The surface this binder covers is a mostly helical stretch of a MafI family immunity protein from Hafnia, where acidic side chains surround a small aromatic patch. The binder is a 93-residue miniprotein. All structures and binding changes here are computed, not measured.

Target: MNIKYQEIENHLSSLLKALEQIFSSSEIAEVHEFIDYGEYGCALDTVMDIITDENKIINNYVLTKIINIYIIMDLDFDIARNKLSKYIIE

Starting binder: MIKEMYELLKEIIEILANSSDPESLKEARKLIRKLLIEIFKELPKIEKRLESGDEDGNEEEDKYIIKKLKFILEIIKILSEYIEEQDEENEKQ

Folding the sequences together gives this model.
Amino acid sequence: MNIKYQEIENHLSSLLKALEQIFSSSEIAEVHEFIDYGEYGCALDTVMDIITDENKIINNYVLTKIINIYIIMDLDFDIARNKLSKYIIE
Amino acid sequence: MIKEMYELLKEIIEILANSSDPESLKEARKLIRKLLIEIFKELPKIEKRLESGDEDGNEEEDKYIIKKLKFILEIIKILSEYIEEQDEENEKQ
């Protein structure tokens, strides 16, 4: 199995744990479905969409986890920073 | 199963055809996630069935279903790009 996919999955699981008090159980389940199917891009997009669509307030710890996943997936992390900038409280 | 997926796809298209306000885009994204989950649940099962070489009478039907599912995924990609464009237009206000 690809070591990079294992690393991505581990970071996504860690992110979900950090989101347990912010997301509803059904929202967590949706992201988990995509992770289980190996659709890590869809999983990450779902997290981003839920935060912005449902006006979830996150902290810098959660933001850092999201940015790390963008980096690991070789994505432009400035997109995440810009999109989430108005949802962050310390 | 394919019929239900097409009905959900039609619902997404109807929402987007009627409005591009943020509430409608949010609902469309929710339905897209539901549809994607169903597709990713089913597509690997069918692909595995074809690879196993189980030669019941369904091989041609399974190939047809895979083709239909991949087509739906292409439509979802187009709709997602449209939604993104509408999000950007809403941000300008």
């Amino acid at each position: 199995m690809n070591i990079k996919y294992q690393e991505i999955e581990n970071h996504l699981s860690s992110l979900l744990k950090a989101l347990e008090q912010i997301f509803s159980s059904s929202e967590i389940a949706e992201v988990h479905e995509f992770i289980d199917y190996g659709e890590y891009g869809c999983a990450l997009d779902t997290v981003m969409d839920i935060i912005t669509d449902e006006n979830k307030i996150i902290n810098n710890y959660v933001l850092t986890k999201i940015i790390n996943i963008y980096i690991i997936m070789d994505l432009d992390f400035d997109i995440a920073r810009n999109k989430l900038s108005k949802y962050i409280i310390e | 199963m394919i019929k239900e997926m097409y009905e959900l796809l039609k619902e997404i298209i109807e929402i987007l055809a009627n409005s591009s306000d943020p509430e409608s885009l949010k609902e469309a994204r929710k339905l897209i996630r539901k549809l994607l989950i169903e597709i990713f649940k089913e597509l690997p099962k069918i692909e595995k069935r074809l690879e196993s070489g189980d030669e019941d009478g369904n091989e041609e039907e399974d190939k047809y279903i895979i083709k239909k599912l991949k087509f739906i995924l292409e439509i979802i990609k187009i709709l997602s790009e449209y939604i993104e464009e509408q999000d950007e237009e809403n941000e300008k206000q």

The binder lays its second helix along this surface, with basic residues toward the acids and hydrophobic ones toward the target's Phe34 and Tyr37. Edits are always to the binder, and each mutant is made from and compared with the parent, the best design so far.

The first mutant has alanine in place of both Glu38 and Pro44, second-helix residues with no steady target contact. What is the verdict on predicted binding? Favourable: it goes up, and this becomes the parent. Ala44 rests against the target's Tyr37, while Ala38 makes no steady contact. Removing a proline may also steady the helix, though neither edit is tested alone.

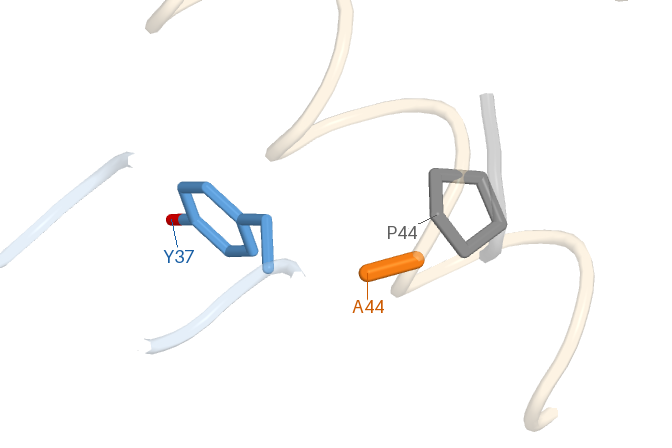
Alanine in place of Pro44 beside the target's Tyr37, with the old side chain gray, the new one orange and target residues blue. Here and below, any dashes link polar atoms that lie close in one sampled model; the discussion ignores those that don't recur across predictions.

Lys26 meets the target's Asp53 and pairs with its Glu54, Phe40 nestles against its Phe34, Tyr37, Glu39 and Cys42, and Lys41 grazes its Tyr37. Is the binder predicted to bind better with phenylalanine, tryptophan and asparagine in their respective places? No, far worse, with no reliable bound arrangement. Lost charge and added bulk are both plausible causes.

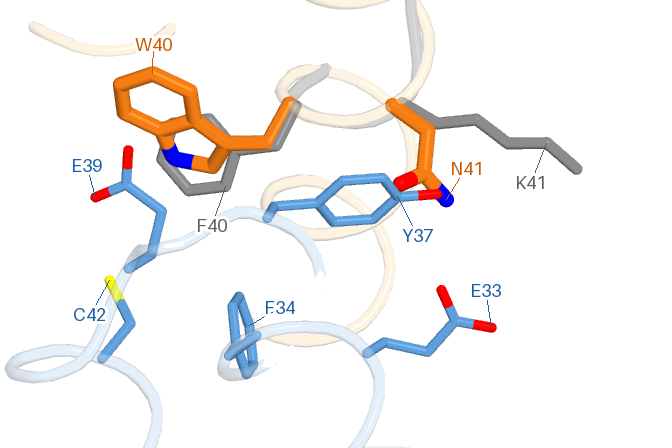
Tryptophan in place of Phe40 and asparagine in place of Lys41, overlaid on the parent's pose near the target's Phe34 and Tyr37.

Ser80, on the third helix, has no steady hold on the target. Does lysine in its place do anything to predicted binding? Yes, it strengthens it, and the edit is kept. Lys80 forms a salt bridge with the target's Asp45, so the likely gain is a long, positive side chain reaching an acid that serine could not.

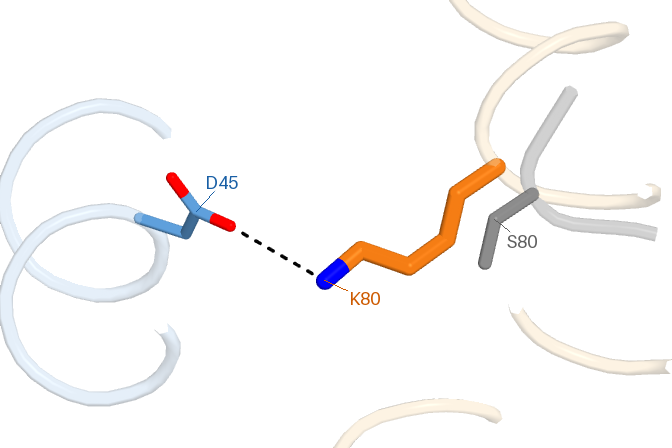
Lysine in place of Ser80, with the target's Asp45.

Ile37 lies against the target's Glu30, Glu33 and Phe34, while Phe40 and Ala44 share its Tyr37. Does phenylalanine in place of Ile37, tryptophan in place of Phe40 and isoleucine in place of Ala44 improve on the parent? No, predicted binding declines sharply and the placement becomes uncertain. Enlarging all these neighbours at once may overcrowd the patch.

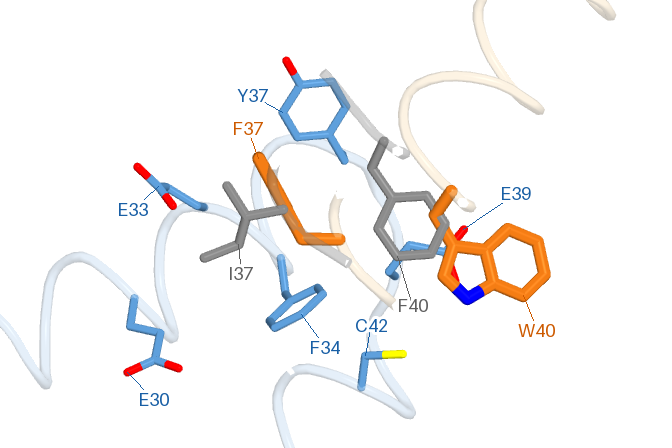
Phenylalanine in place of Ile37 and tryptophan in place of Phe40, near the target's Glu33, Phe34 and Tyr37.

Arg33 bridges to the target's Glu30 and leans on its Thr46. Does asparagine in its place sacrifice predicted strength? Yes, strength is lost. Asn33 hydrogen-bonds to both partners and touches the target's Phe34, but Ile37 loses contact with the target's Glu30. Neutral hydrogen bonds seem a poor substitute for charge on so acidic a surface.

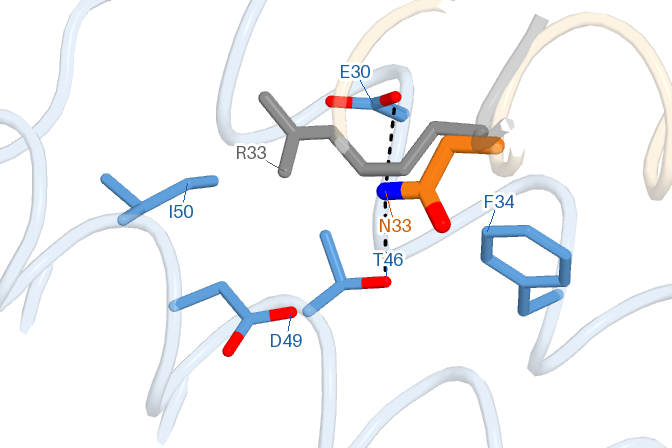
Asparagine in place of Arg33, among the target's Glu30, Phe34 and Thr46.

Tyr6, on the first helix, has no steady target contact, and Lys41 lies against the target's Tyr37. How does the model judge isoleucine in place of Tyr6 with arginine in place of Lys41? Neutral: binding is about flat, and the parent stays. Ile6 finds no partner, and Arg41 only brushes the target's Glu33 and Tyr37.

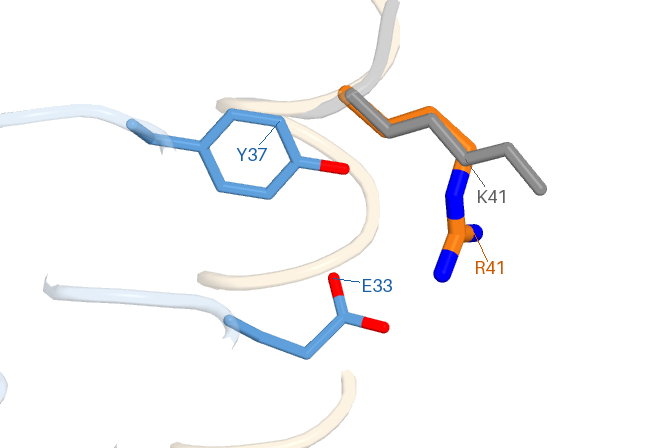
Arginine in place of Lys41, with the target's Glu33 and Tyr37.

Lys26 pairs with the target's Glu54, and Phe40 sits on the aromatic patch. Is binding expected to be better with leucine in place of each? No, much worse, and the model cannot settle on a complex. Leucine cannot form the salt bridge, a likely cost, but the edits are not separated.

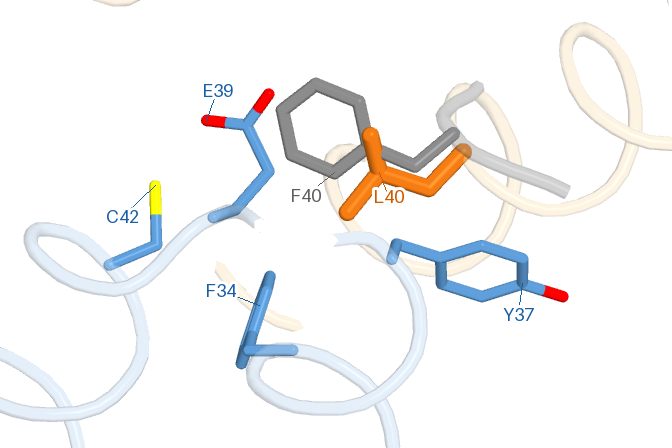
Leucine in place of Phe40, near the target's Phe34, Tyr37, Glu39 and Cys42.

Ile37 and Phe40 cover the target's Phe34, and Lys80 holds its Asp45. Do proline, methionine and glutamine in their respective places change predicted binding? Yes, they weaken it greatly, leaving no dependable pose. Proline may distort the contact helix, while glutamine gives up the charge that helped at position 80.

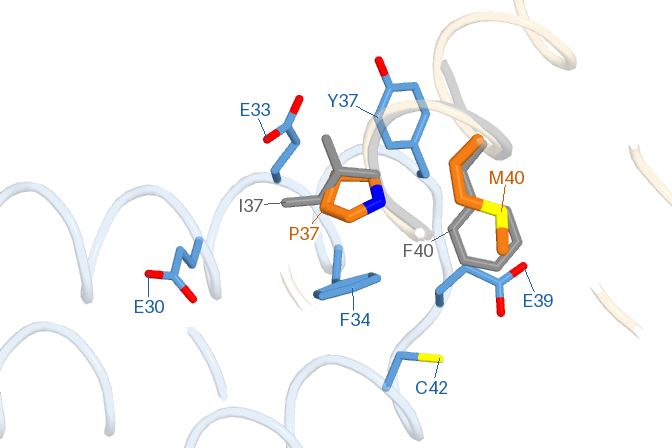
Proline in place of Ile37 and methionine in place of Phe40, near the target's Glu33, Phe34 and Tyr37.

Lys26 bridges to the target's Glu54, while Arg29 bridges to its Asp53 and touches its Asp49. Compared with the parent, does histidine in place of Lys26 with asparagine in place of Arg29 improve predicted binding? No, it falls steeply, and the docking is uncertain. These shorter, largely uncharged side chains probably serve the acidic cluster poorly.

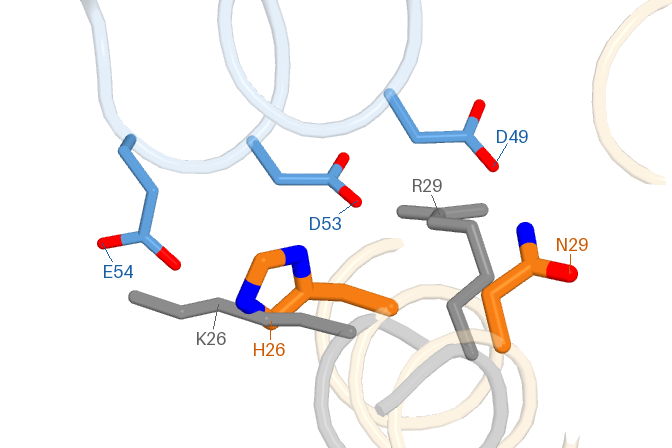
Histidine in place of Lys26 and asparagine in place of Arg29, by the target's Asp49, Asp53 and Glu54.

Arg29 pairs with the target's Asp53, Leu36 touches its Phe34, and Lys41 its Tyr37. Do aspartate, tyrosine and serine in their respective places cost predicted strength? Yes, a great deal, and no convincing complex emerges. Asp29 would face acids of like charge, making repulsion one suspect.

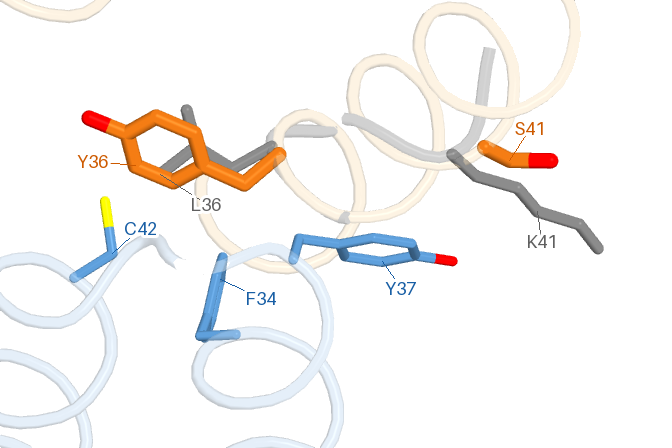
Tyrosine in place of Leu36 and serine in place of Lys41, overlaid on the parent's pose near the target's Phe34, Tyr37 and Cys42.

Arg33 pairs with the target's Glu30, and Lys41 rests on its Tyr37. What is the computed verdict on methionine in place of Arg33 with glutamine in place of Lys41? Strongly unfavourable, with no trustworthy pose. Both edits remove positive charge, which probably lessens attraction to this surface.

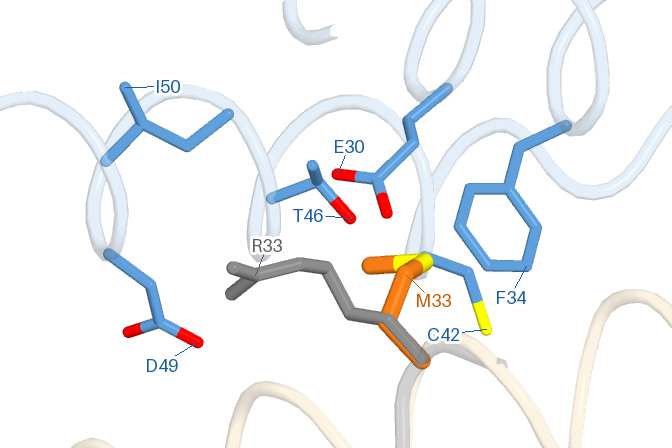
Methionine in place of Arg33, overlaid on the parent's pose near the target's Glu30, Thr46 and Asp49.

Arg29 contacts the target's Asp49 and Asp53, and Ile37 its Glu30, Glu33 and Phe34. Does the model favour leucine in place of each? No, it predicts far worse binding. Leu29 scarcely reaches the aspartates, Leu37 trades the target's Glu30 for its Tyr37, and Arg33 picks up its Asp49. With position 37 still packed, the lost bridge at 29 is the likelier cause.

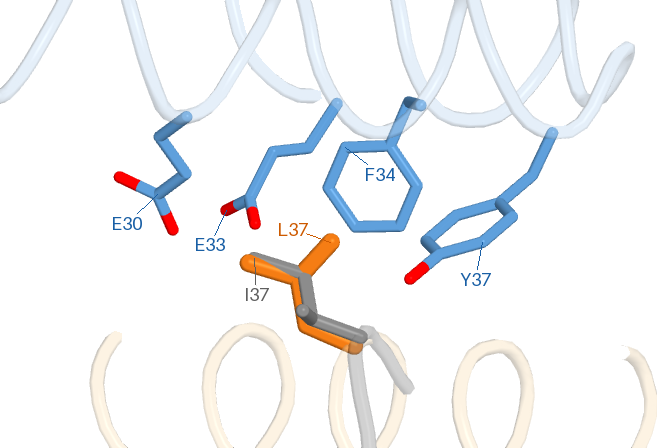
Leucine in place of Ile37, with the target's Glu30, Glu33, Phe34 and Tyr37.

Phe40 touches the target's Phe34, Tyr37, Glu39 and Cys42. Does isoleucine in its place affect predicted binding? Not really, and the parent stays. Ile40 keeps all but the cysteine, and Ile37 slips off the target's Glu30. Meanwhile Arg33 and Lys41 gain bridges to the target's Asp49 and Glu33, respectively, perhaps compensating. An aromatic ring appears optional here.

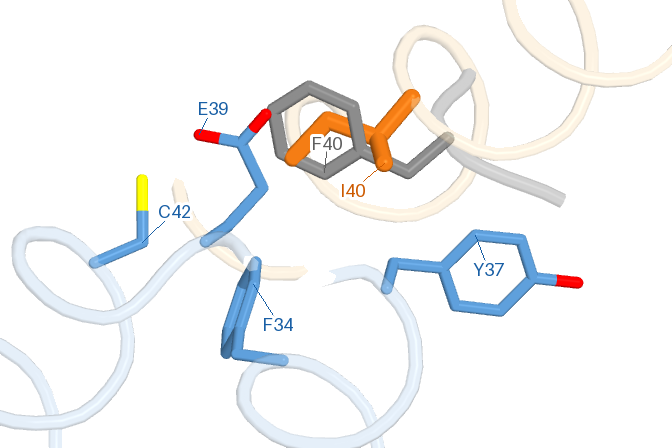
Isoleucine in place of Phe40, with the target's Phe34, Tyr37, Glu39 and Cys42.

Leu36 and Phe40 share the target's Phe34, and Lys80 pairs with its Asp45. Do tyrosine, histidine and arginine in their respective places improve on the parent? No, predicted binding drops a long way. Tyr36 touches the target's Phe34 and Cys42, His40 leaves the aromatics to hydrogen-bond with its Glu39, and Arg80 switches to its Asp49. Arg33 and Lys41 gain salt bridges, but these seemingly cannot offset the poorer cover of the patch and other lost contacts.

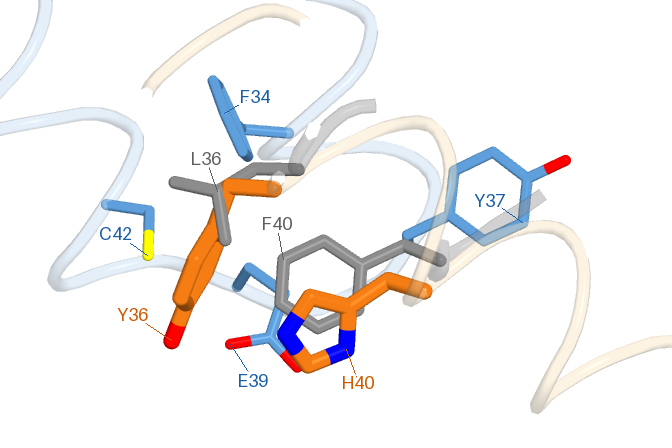
Tyrosine in place of Leu36 and histidine in place of Phe40, with the target's Phe34, Tyr37, Glu39 and Cys42.

Lys41 lies against the target's Tyr37. Does leucine in its place give up predicted strength? Yes, binding is weaker. Leu41 still touches that ring, though Ile37 loses the target's Glu30. Positive charge near the target's Glu33 may matter even without a steady salt bridge.

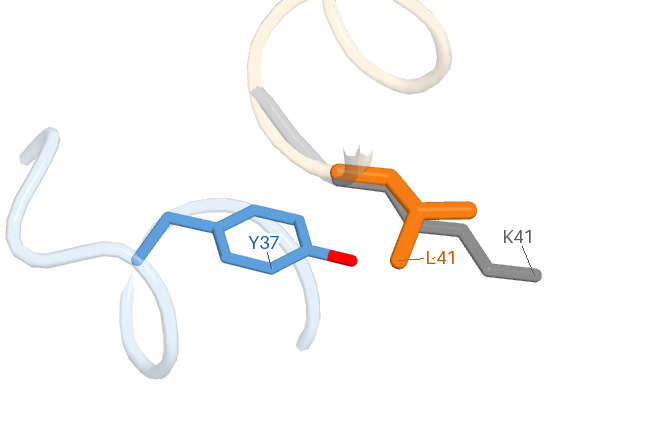
Leucine in place of Lys41, beside the target's Tyr37.

Ile37 meets the target's Glu30, Glu33 and Phe34, Lys41 meets its Tyr37, and third-helix Glu85 has no steady partner. What is the verdict on leucine, arginine and isoleucine in their respective places? Favourable: predicted binding rises, and all are carried forward. Leu37 lies on the target's Glu33, Phe34 and Tyr37, Arg41 bridges to its Glu33, and Arg33 rests against its Glu30. Ile85 makes no steady contact. Arg41 brought no gain in its earlier pairing, so it may need Leu37 beside it, though the credit cannot be divided.

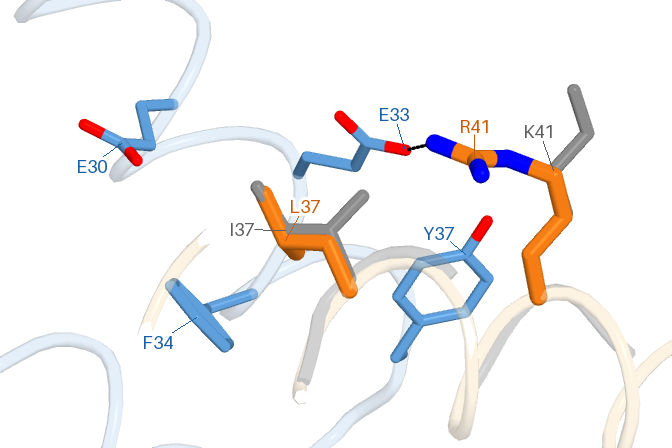
Leucine in place of Ile37 and arginine in place of Lys41, with the target's Glu30, Glu33, Phe34 and Tyr37.

Arg33 now bridges to the target's Glu30 and Asp49, Leu37 covers the aromatic patch, and Arg41 pairs with the target's Glu33. Is binding predicted to be better with leucine, arginine and glutamine in their respective places? No, far worse, without a well-defined pose. The edits remove salt-bridge partners and put charge on a hydrophobic spot, and either could hurt.

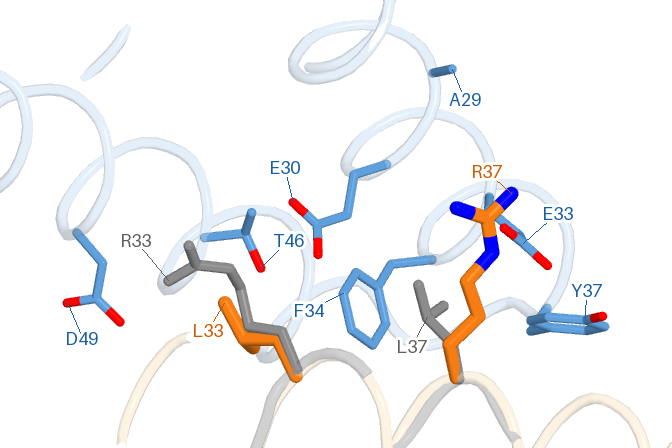
Leucine in place of Arg33 and arginine in place of Leu37, overlaid on the parent's pose near the target's Glu30, Phe34, Tyr37 and Asp49.

The binder's Asp54 and Asp56 sit in a loop with no steady target contact. Does glutamate in place of Asp54 with glycine in place of Asp56 shift predicted binding? Not really, so neither is kept. The new residues also stay clear of the target.

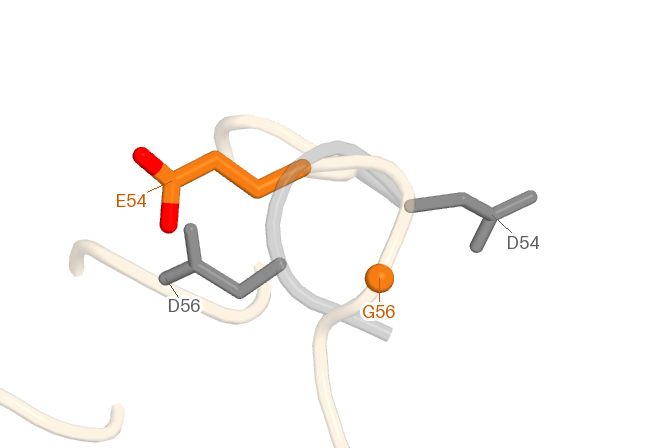
Glutamate in place of Asp54 and glycine in place of Asp56, with no target residue close enough to draw.

Does glycine in place of Asp56 alone, in that same loop, improve on the parent? No, predicted binding is on a par, and the parent stays. Gly56 is presumably too remote from the interface to matter.

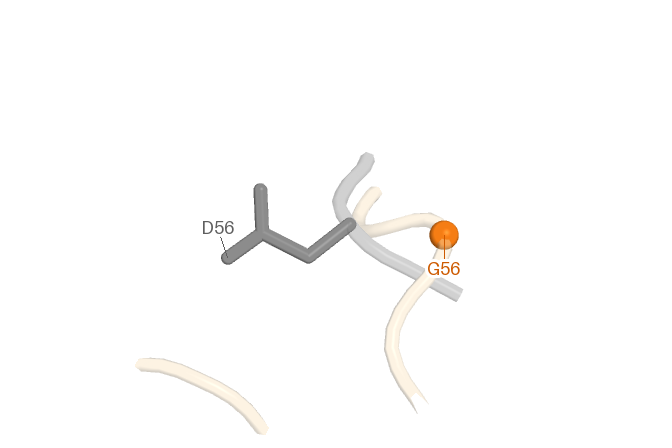
Glycine in place of Asp56, with no target residue close enough to draw.

The best design therefore carries Leu37, Ala38, Arg41, Ala44, Lys80 and Ile85. It is predicted to bind far better than the start, with a confidently modelled interface.

Final binder: MIKEMYELLKEIIEILANSSDPESLKEARKLIRKLLLAIFRELAKIEKRLESGDEDGNEEEDKYIIKKLKFILEIIKILKEYIEIQDEENEKQ

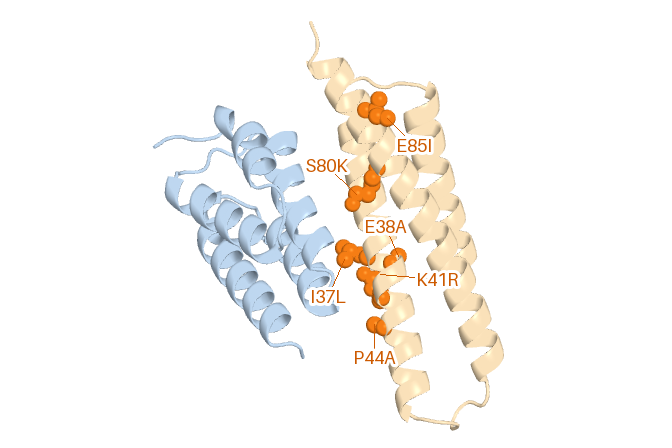
The final complex, with the target pale blue, the binder pale orange and side chains that differ from the start as orange spheres.

For this target, the predictions favour a hydrophobic strip flanked by long, positive side chains. The binder's Lys26 and Lys30 pair with the target's Glu54, Arg29 with its Asp53, Arg33 with its Glu30 and Asp49, Arg41 with its Glu33, and Lys80 with its Asp45. Single edits support positive charge at 33, 41 and 80, while the case for 26 and 29 rests on combined edits, and 30 is untested.

Over the target's Phe34 and Tyr37, the predictions favour leucine at binder positions 36 and 37, phenylalanine or isoleucine at 40, and alanine at 44. They argue against neutralising or reversing the positive residues and, less certainly because the edits come in groups, against crowding the strip with larger rings or putting proline or polar side chains into it.